The binder covered an aromatic surface on the target, an SD-repeat containing protein B domain-containing protein from the FCB group, along with a neighbouring strand edge. All structures and binding effects described here came from computation, not measurement.

Target: MNSGPSFGGTASIDGGVSVDASPWPGLAGWCVELSGPVSATAVTDASGAYLFFGLPAGTYTVCETVQPGWHQTFPTSGPTCATGFGWTTTLLEGRGNSYIDFWNLTP

Starting binder, a 74-residue minibinder: GKYEEPKEITIIVKVPAEYVKEAYIAFVELAQRIDKILPKIPNLYFYIRVEADPDDDDYVLIKLTITYALRLEQ

The two are predicted to dock like this:
């Protein structure tokens, strides 16, 4: 996976921001915010994917910024973010947690 | 590090679509339990994917993939 340091560690977090309907198409241009031992922001790519790499081990909170006209439908509980719920996830050195997802709908 | 080449294990379950969120969380918890018992080696990655079941609209497939890459010289 990613071996290039960004924050002096070897762990990573990634996932997707998607529409909550099969086949879960990605939502490009959405902001995802990381906080914990380090803080960072990512913007989803054309497939709705985001990545934080080079992270030190520790416990992180991950939030999405829900865009106007949308509402978050997943996760359904967890830490309260500015717009919806987020994830708390714990990383060990050398680990990649590639399952921190956010699903959304628009009326 | 003890491993020279990438390995992966995939666990796949088929669940009714209305339970996809609960099943996803269960797979996150499973990934976390597996992570705790695995050796402290680098390049261990946990992926969870949800896919439509191509044969049945009432079901989805949830896949947990654990990828263990080659030992890396640091």
């Amino acid at each position: 996976m990613n071996s290039g340091p960004s924050f002096g560690g070897t762990a990573s977090i990634d996932g997707g921001v998607s529409v909550d309907a099969s086949p879960w198409p990605g939502l490009a241009g959405w902001c995802v915010e990381l906080s914990g031992p380090v803080s960072a922001t990512a913007v989803t790519d054309a497939s709705g994917a985001y990545l934080f790499f080079g992270l030190p081990a520790g416990t992180y909170t991950v939030c999405e910024t829900v865009q106007p006209g949308w509402h978050q439908t997943f996760p359904t509980s967890g830490p309260t973010c500015a717009t919806g719920f987020g994830w708390t996830t714990t990383l060990l050195e050398g680990r990649g947690n590639s399952y921190i997802d956010f699903w959304n709908l628009t009326p | 590090g003890k491993y020279e080449e990438p390995k992966e294990i995939t666990i796949i379950v088929k669940v009714p679509a209305e339970y996809v969120k609960e099943a996803y969380i269960a797979f996150v918890e499973l990934a976390q339990r597996i992570d705790k018992i695995l050796p402290k080696i680098p390049n261990l990655y946990f992926y969870i994917r949800v896919e439509a079941d191509p044969d049945d609209d009432d079901y989805v497939l949830i896949k947990l993939t654990i990828t263990y890459a080659l030992r890396l010289e640091q």

The binder's first helix lay across target Phe74, Trp87, Tyr99 and Trp103, while its second strand paired with the target backbone at Gly94, Gly96 and Ser98. Each step edited the baseline, the best binder so far. Both chains have an important position 24, so watch which is meant.

## Step 1: helix and strand tyrosines

Introducing p.Tyr24Trp and p.Tyr45His gave a predicted improvement in binding, and both entered the baseline. Binder Trp24 kept the tyrosine's aromatic packing and its hydrogen bond to the target Tyr99 backbone, but lost the bond to Asp101. Binder His45 still rested on target Gly96, and binder Arg49 gained a hydrogen bond to target Ser98. The broader indole may have filled the aromatic patch better, although neither edit was tested alone.

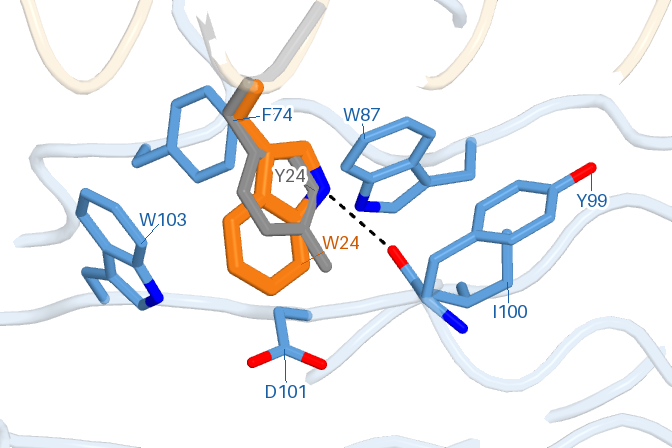
Binder p.Tyr24Trp among target Phe74, Trp87, Tyr99 and Trp103, with the old side chain gray, the new one orange and target residues blue. Only one of the repeated predictions is pictured each time, with dashes for its possible hydrogen bonds; the text counts only contacts that most of the models share.

## Step 2: prolines

Together, p.Lys40Pro and p.Val50Pro were a predicted loss for binding. Binder Pro40 only grazed target Arg95. Binder Pro50 kept valine's contact with target Trp24 but not Trp103, and binder Ile48 lost its backbone pairing with target Ser98. Proline lacks an amide hydrogen and may have distorted the strand.

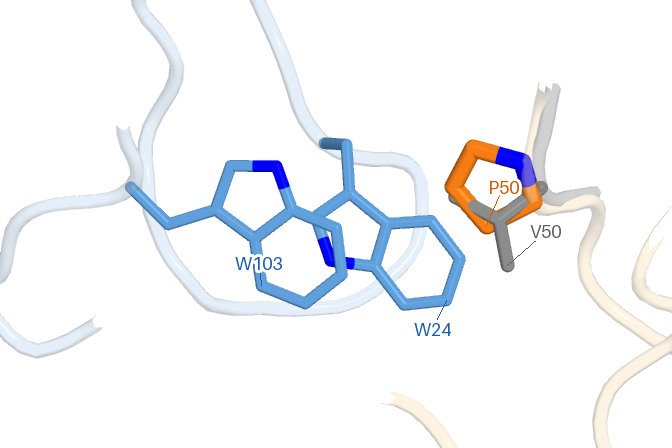
Binder p.Val50Pro beside target Trp24 and Trp103.

## Step 3: positions 24 and 46

The variant with p.Trp24His and p.Phe46Met showed a large loss of predicted affinity. Binder His24 hydrogen-bonded to target Asp101 but gave up Tyr99 and Trp103, while binder Met46 kept phenylalanine's contacts. Binder Arg49 also let go of target Ser98. A small polar ring probably covered this broad patch poorly.

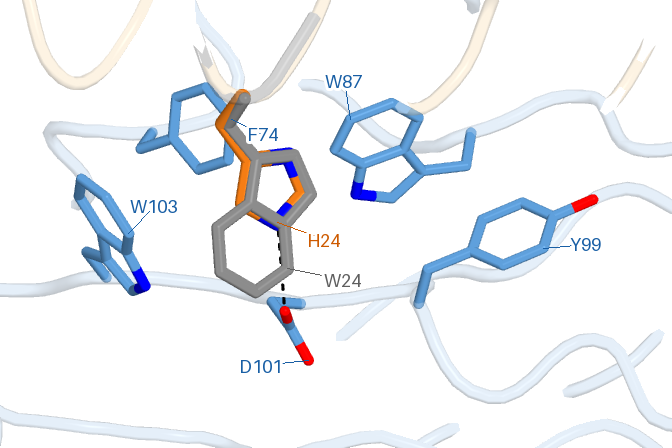
Binder p.Trp24His with target Phe74, Trp87, Tyr99, Asp101 and Trp103.

## Step 4: valines 28 and 50

Carrying p.Val28Asn and p.Val50Ile, the binder was predicted to be far weaker than the baseline. It could not be placed reliably, so the new contacts are unknown. Binder Val28 had packed against target Trp87 and Tyr99, where burying a polar amide would plausibly be costly, but Ile50 may have contributed too.

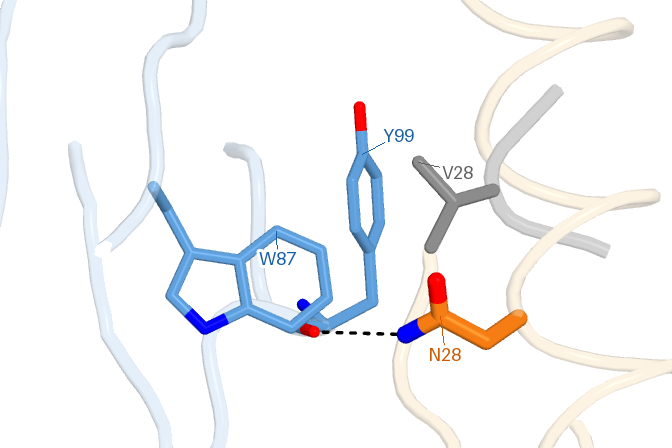
Binder p.Val28Asn with target Trp87 and Tyr99.

## Step 5: the end of the helix

After p.Asp35Glu and p.Leu38Met, the modelled interface was less stable. Binder Glu35 preserved the salt bridge to target Arg95, but Met38 lost leucine's backbone hydrogen bond to it, and binder Arg49 lost a bond to target Ser98. Keeping the charge was apparently not enough to preserve the local fit.

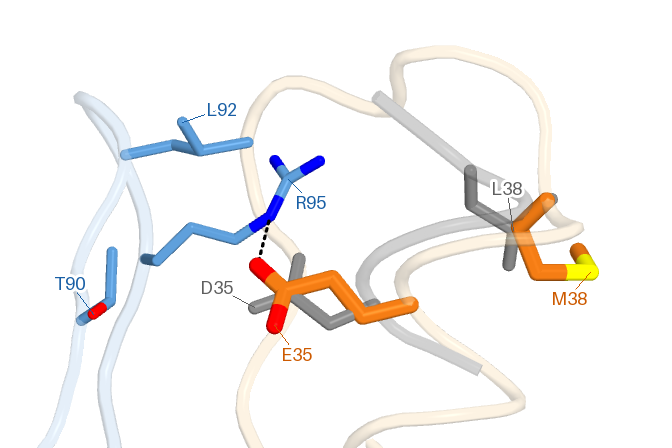
Binder p.Asp35Glu and p.Leu38Met near target Thr90, Leu92 and Arg95.

## Step 6: charged side chains

Introducing p.Asp35Lys and p.Arg49Gln brought a steep predicted decline in binding. Binder Lys35 traded the salt bridge with target Arg95 for hydrogen bonds to Asn97 and Tyr99, and binder Gln49 lost arginine's hold on target Ser98. Both charge reversal beside Arg95 and the shorter reach at position 49 could have hurt.

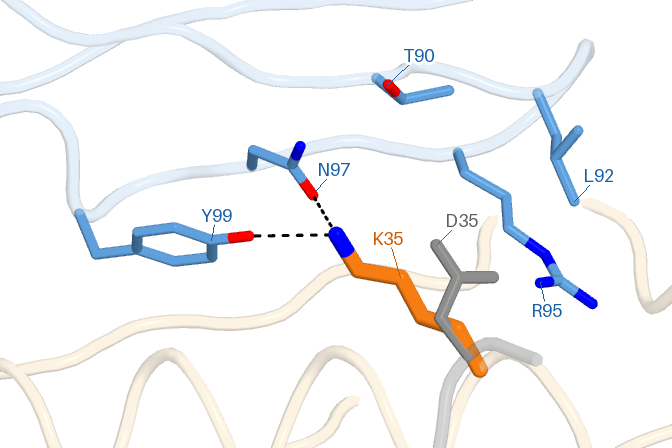
Binder p.Asp35Lys with target Arg95, Asn97 and Tyr99.

## Step 7: valines 20 and 28

The pair p.Val20Phe and p.Val28Trp was a large predicted loss for binding. Binder Phe20 still met target Trp24 and Trp103, but binder Trp28 kept only Tyr99, losing Trp87. The pose shifted, and binder Lys21 came away from target Thr73 and Phe74. The added bulk probably kept the helix from seating as before.

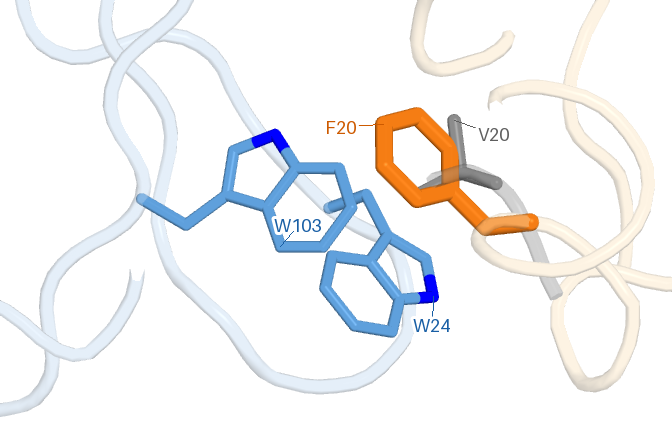
Binder p.Val20Phe beside target Trp24 and Trp103, with the old binder laid onto the new pose.

## Step 8: positions 28 and 42

With p.Val28Ile and p.Pro42Ser, predicted affinity was about level, and the baseline stayed. Binder Ile28 packed on target Trp87 and Tyr99 as valine had, suggesting room for a slightly larger aliphatic group. Binder position 42 only brushed the target with either residue.

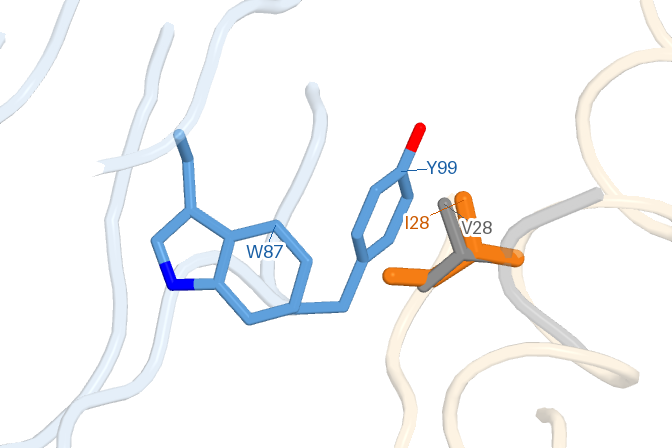
Binder p.Val28Ile against target Trp87 and Tyr99.

## Step 9: along the pairing strand

Carrying p.Asn43Leu and p.Tyr47Glu, the binder was predicted to be stronger, and it became the new baseline. Binder Leu43 grazed target Gly94 and Glu47 lay against target Ser98, much like their predecessors. Binder Asp35 stopped packing on target Arg95 but kept the salt bridge. These contacts do not explain the gain.

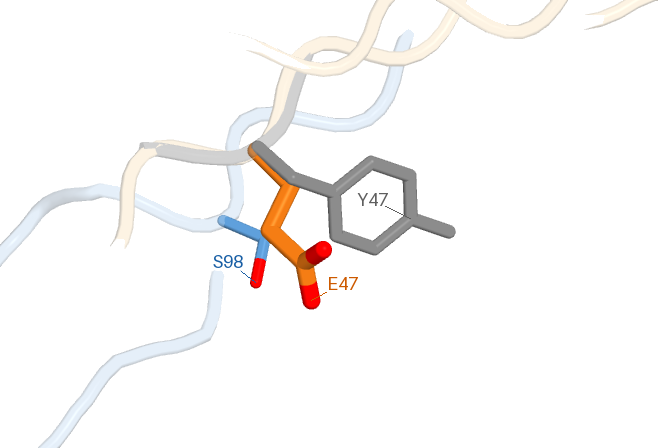
Binder p.Tyr47Glu next to target Ser98.

## Step 10: positions 24 and 37

After p.Trp24Phe and p.Ile37Ala, the modelled interface was about as stable as before, so neither was kept. Binder Phe24 lost the hydrogen bond to the target Tyr99 backbone but kept the packing and reached Trp87, which the tryptophan no longer touched in this baseline. Binder position 37 had no steady contact either way.

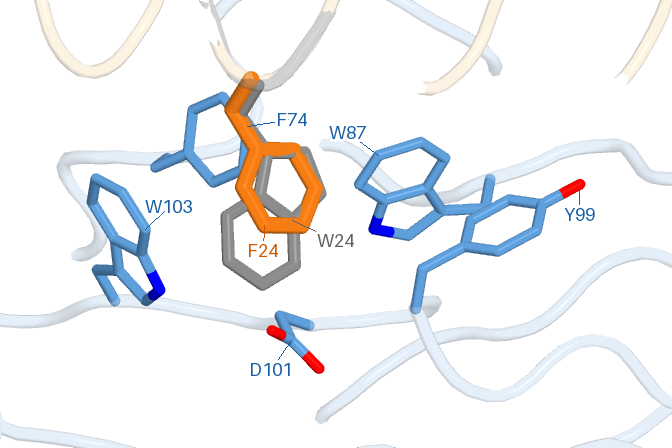
Binder p.Trp24Phe among target Phe74, Trp87, Tyr99 and Trp103.

## Step 11: positions 24 and 58

Introducing p.Trp24Phe with p.Asp58Asn produced no real shift in predicted binding, leaving the baseline in place. Binder Phe24 repeated its contacts, and loop position 58 stayed clear of the target. Aromatic coverage therefore seemed to matter more at position 24 than the hydrogen bond.

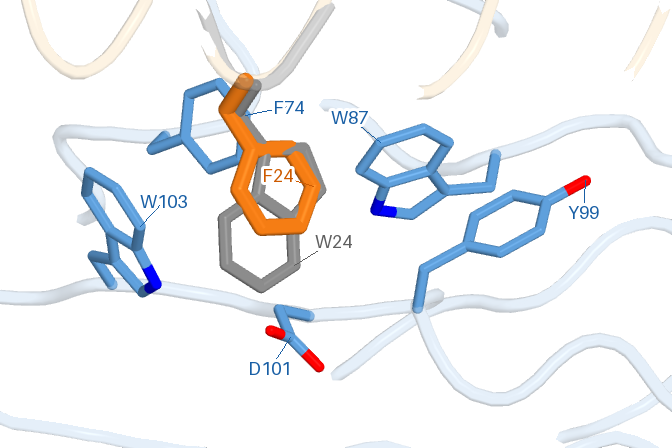
Binder p.Trp24Phe with target Phe74, Trp87, Tyr99, Asp101 and Trp103.

## Step 12: helix and strand aromatics

Combining p.Trp24Phe with p.Phe46Leu was a predicted loss for binding. Binder Leu46 retained the backbone pairing and still touched target Tyr99, and binder Arg49 even gained a salt bridge to target Asp14. Since Phe24 had been tolerated in other pairs, suspicion falls on Leu46, perhaps because a ring packs better against Tyr99.

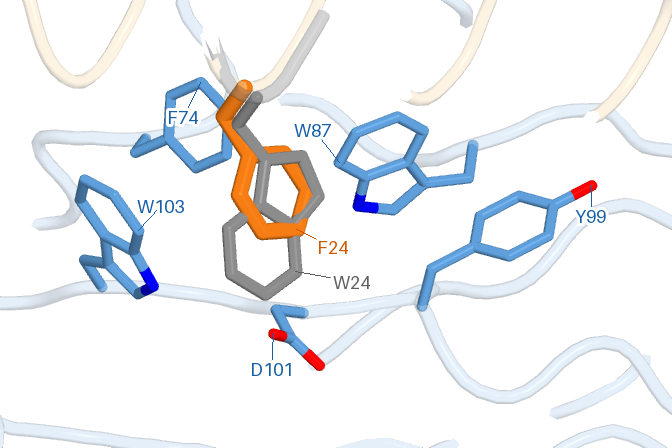
Binder p.Trp24Phe amid target Phe74, Trp87, Tyr99 and Trp103.

## Step 13: positions 24 and 38

The variant with p.Trp24Phe and p.Leu38Phe roughly matched the baseline in predicted affinity and was not kept. Binder Phe24 packed as in the preceding steps. Binder Phe38 preserved the hydrogen bond to target Arg95, a main-chain contact that does not require leucine.

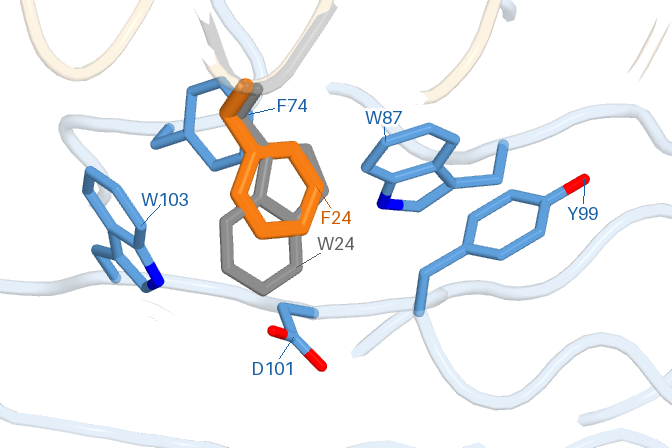
Binder p.Trp24Phe near target Phe74, Trp87, Tyr99 and Trp103.

## Step 14: positions 24 and 39

Carrying p.Trp24Ile and p.Pro39Lys, the binder was predicted to be much weaker. It adopted a different pose, with binder Ile24 touching only target Phe74 and Trp103. Binder Lys39 lost proline's slight contact with target Leu92 and Arg95. Isoleucine may have been too small to span the patch, though removing proline could also have loosened the loop.

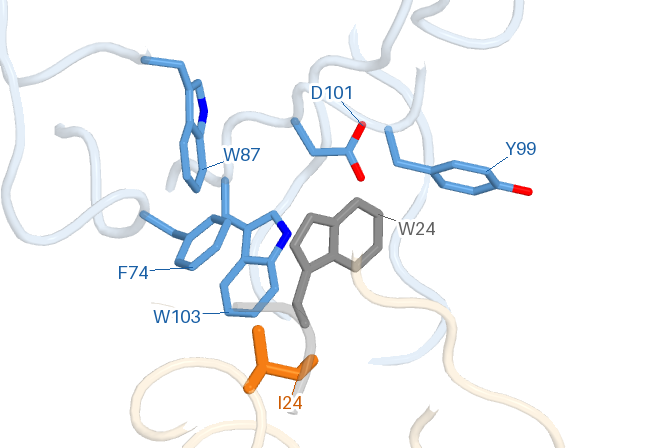
Binder p.Trp24Ile with target Phe74, Trp87, Tyr99, Asp101 and Trp103.

## Step 15: positions 49 and 50

After p.Arg49Asn and p.Val50Tyr, the modelled interface was far less stable. Binder Asn49 lost the hydrogen bond to the target Ser98 backbone. Binder Tyr50 still packed on target Trp24 and Trp103, but binder Val20 lost contact with that Trp24, perhaps crowded out by the new ring.

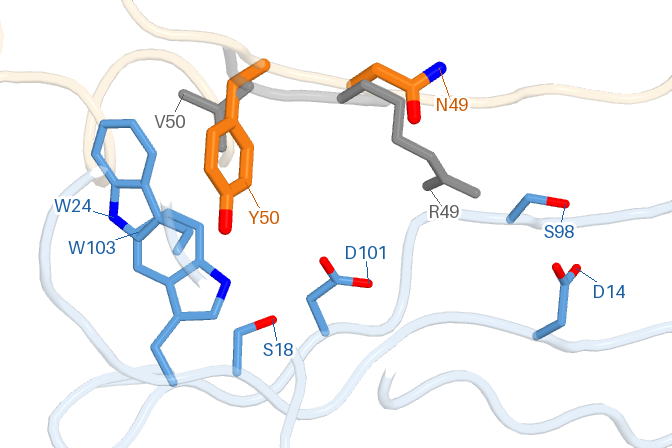
Binder p.Val50Tyr and p.Arg49Asn near target Trp24, Ser98 and Trp103.

## Step 16: glutamates

Introducing p.Asp35Glu and p.Leu38Glu gave a predicted decline in binding. Binder Glu35 kept the salt bridge and Glu38 the backbone bond to target Arg95, so the contacts offer no clear explanation. Glu35 also featured in step 5, hinting that the shorter aspartate fitted better.

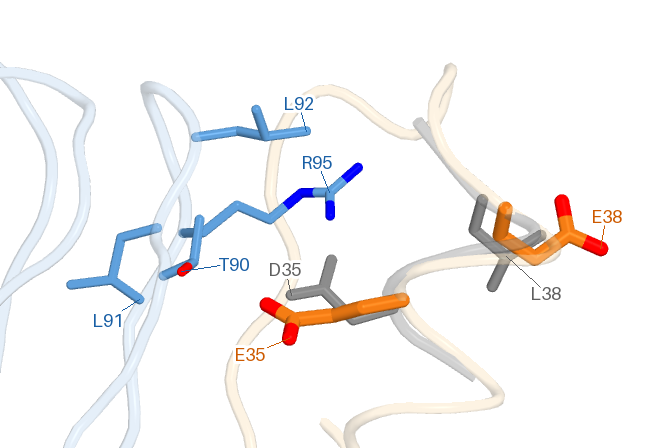
Binder p.Asp35Glu and p.Leu38Glu near target Thr90, Leu92 and Arg95.

## Step 17: positions 5 and 47

The pair p.Glu5Pro and p.Glu47Ala was roughly binding-neutral in prediction and was not kept. Binder position 5 made no steady target contact, and Ala47 only skimmed target Ser98 where glutamate had packed. That side-chain contact apparently contributed little.

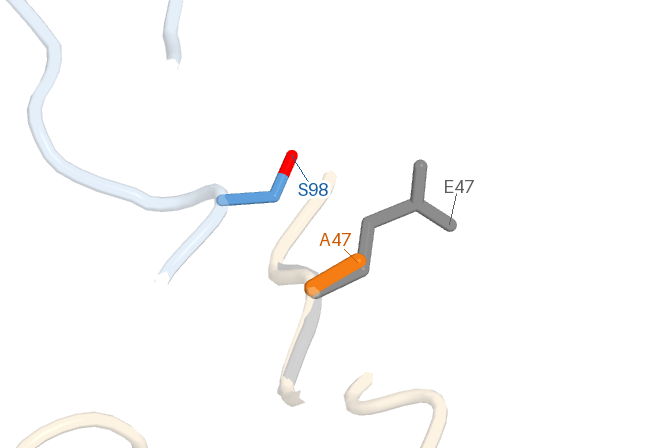
Binder p.Glu47Ala next to target Ser98.

## What the target wants

The best design was the baseline from step 9, carrying p.Tyr24Trp, p.Asn43Leu, p.Tyr45His and p.Tyr47Glu. It was predicted to bind better than the start, with a confidently modelled interface.

Final binder: GKYEEPKEITIIVKVPAEYVKEAWIAFVELAQRIDKILPKIPLLHFEIRVEADPDDDDYVLIKLTITYALRLEQ

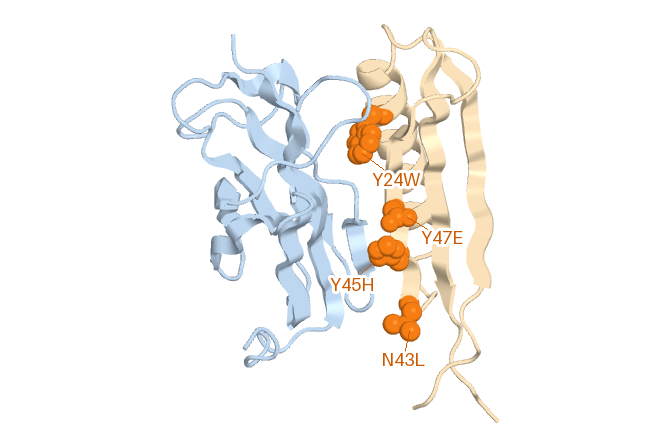
The final complex, with the target pale blue, the binder pale orange and side chains differing from the start as orange spheres.

Because edits came in pairs, these preferences are inferences. The predictions favor a large aromatic, tryptophan or phenylalanine, at binder position 24, surrounded by compact hydrophobic residues: valine at 20 and 50, and valine or isoleucine at 28. Binder Lys21, which salt-bridged to target Asp20, and Ile25, which packed on target Phe74 and Trp87, were never varied.

Along the target's strand edge, the predictions favor intact backbone pairing through binder positions 44, 46 and 48, with phenylalanine at 46 against target Tyr99. They also favor binder Asp35 facing target Arg95 and binder Arg49 reaching target Ser98, while position 47 seemed permissive. They argue against histidine or isoleucine at binder position 24, bulky rings at 20, 28 or 50, a polar group at 28, proline in the pairing strand, and positive charge at 35.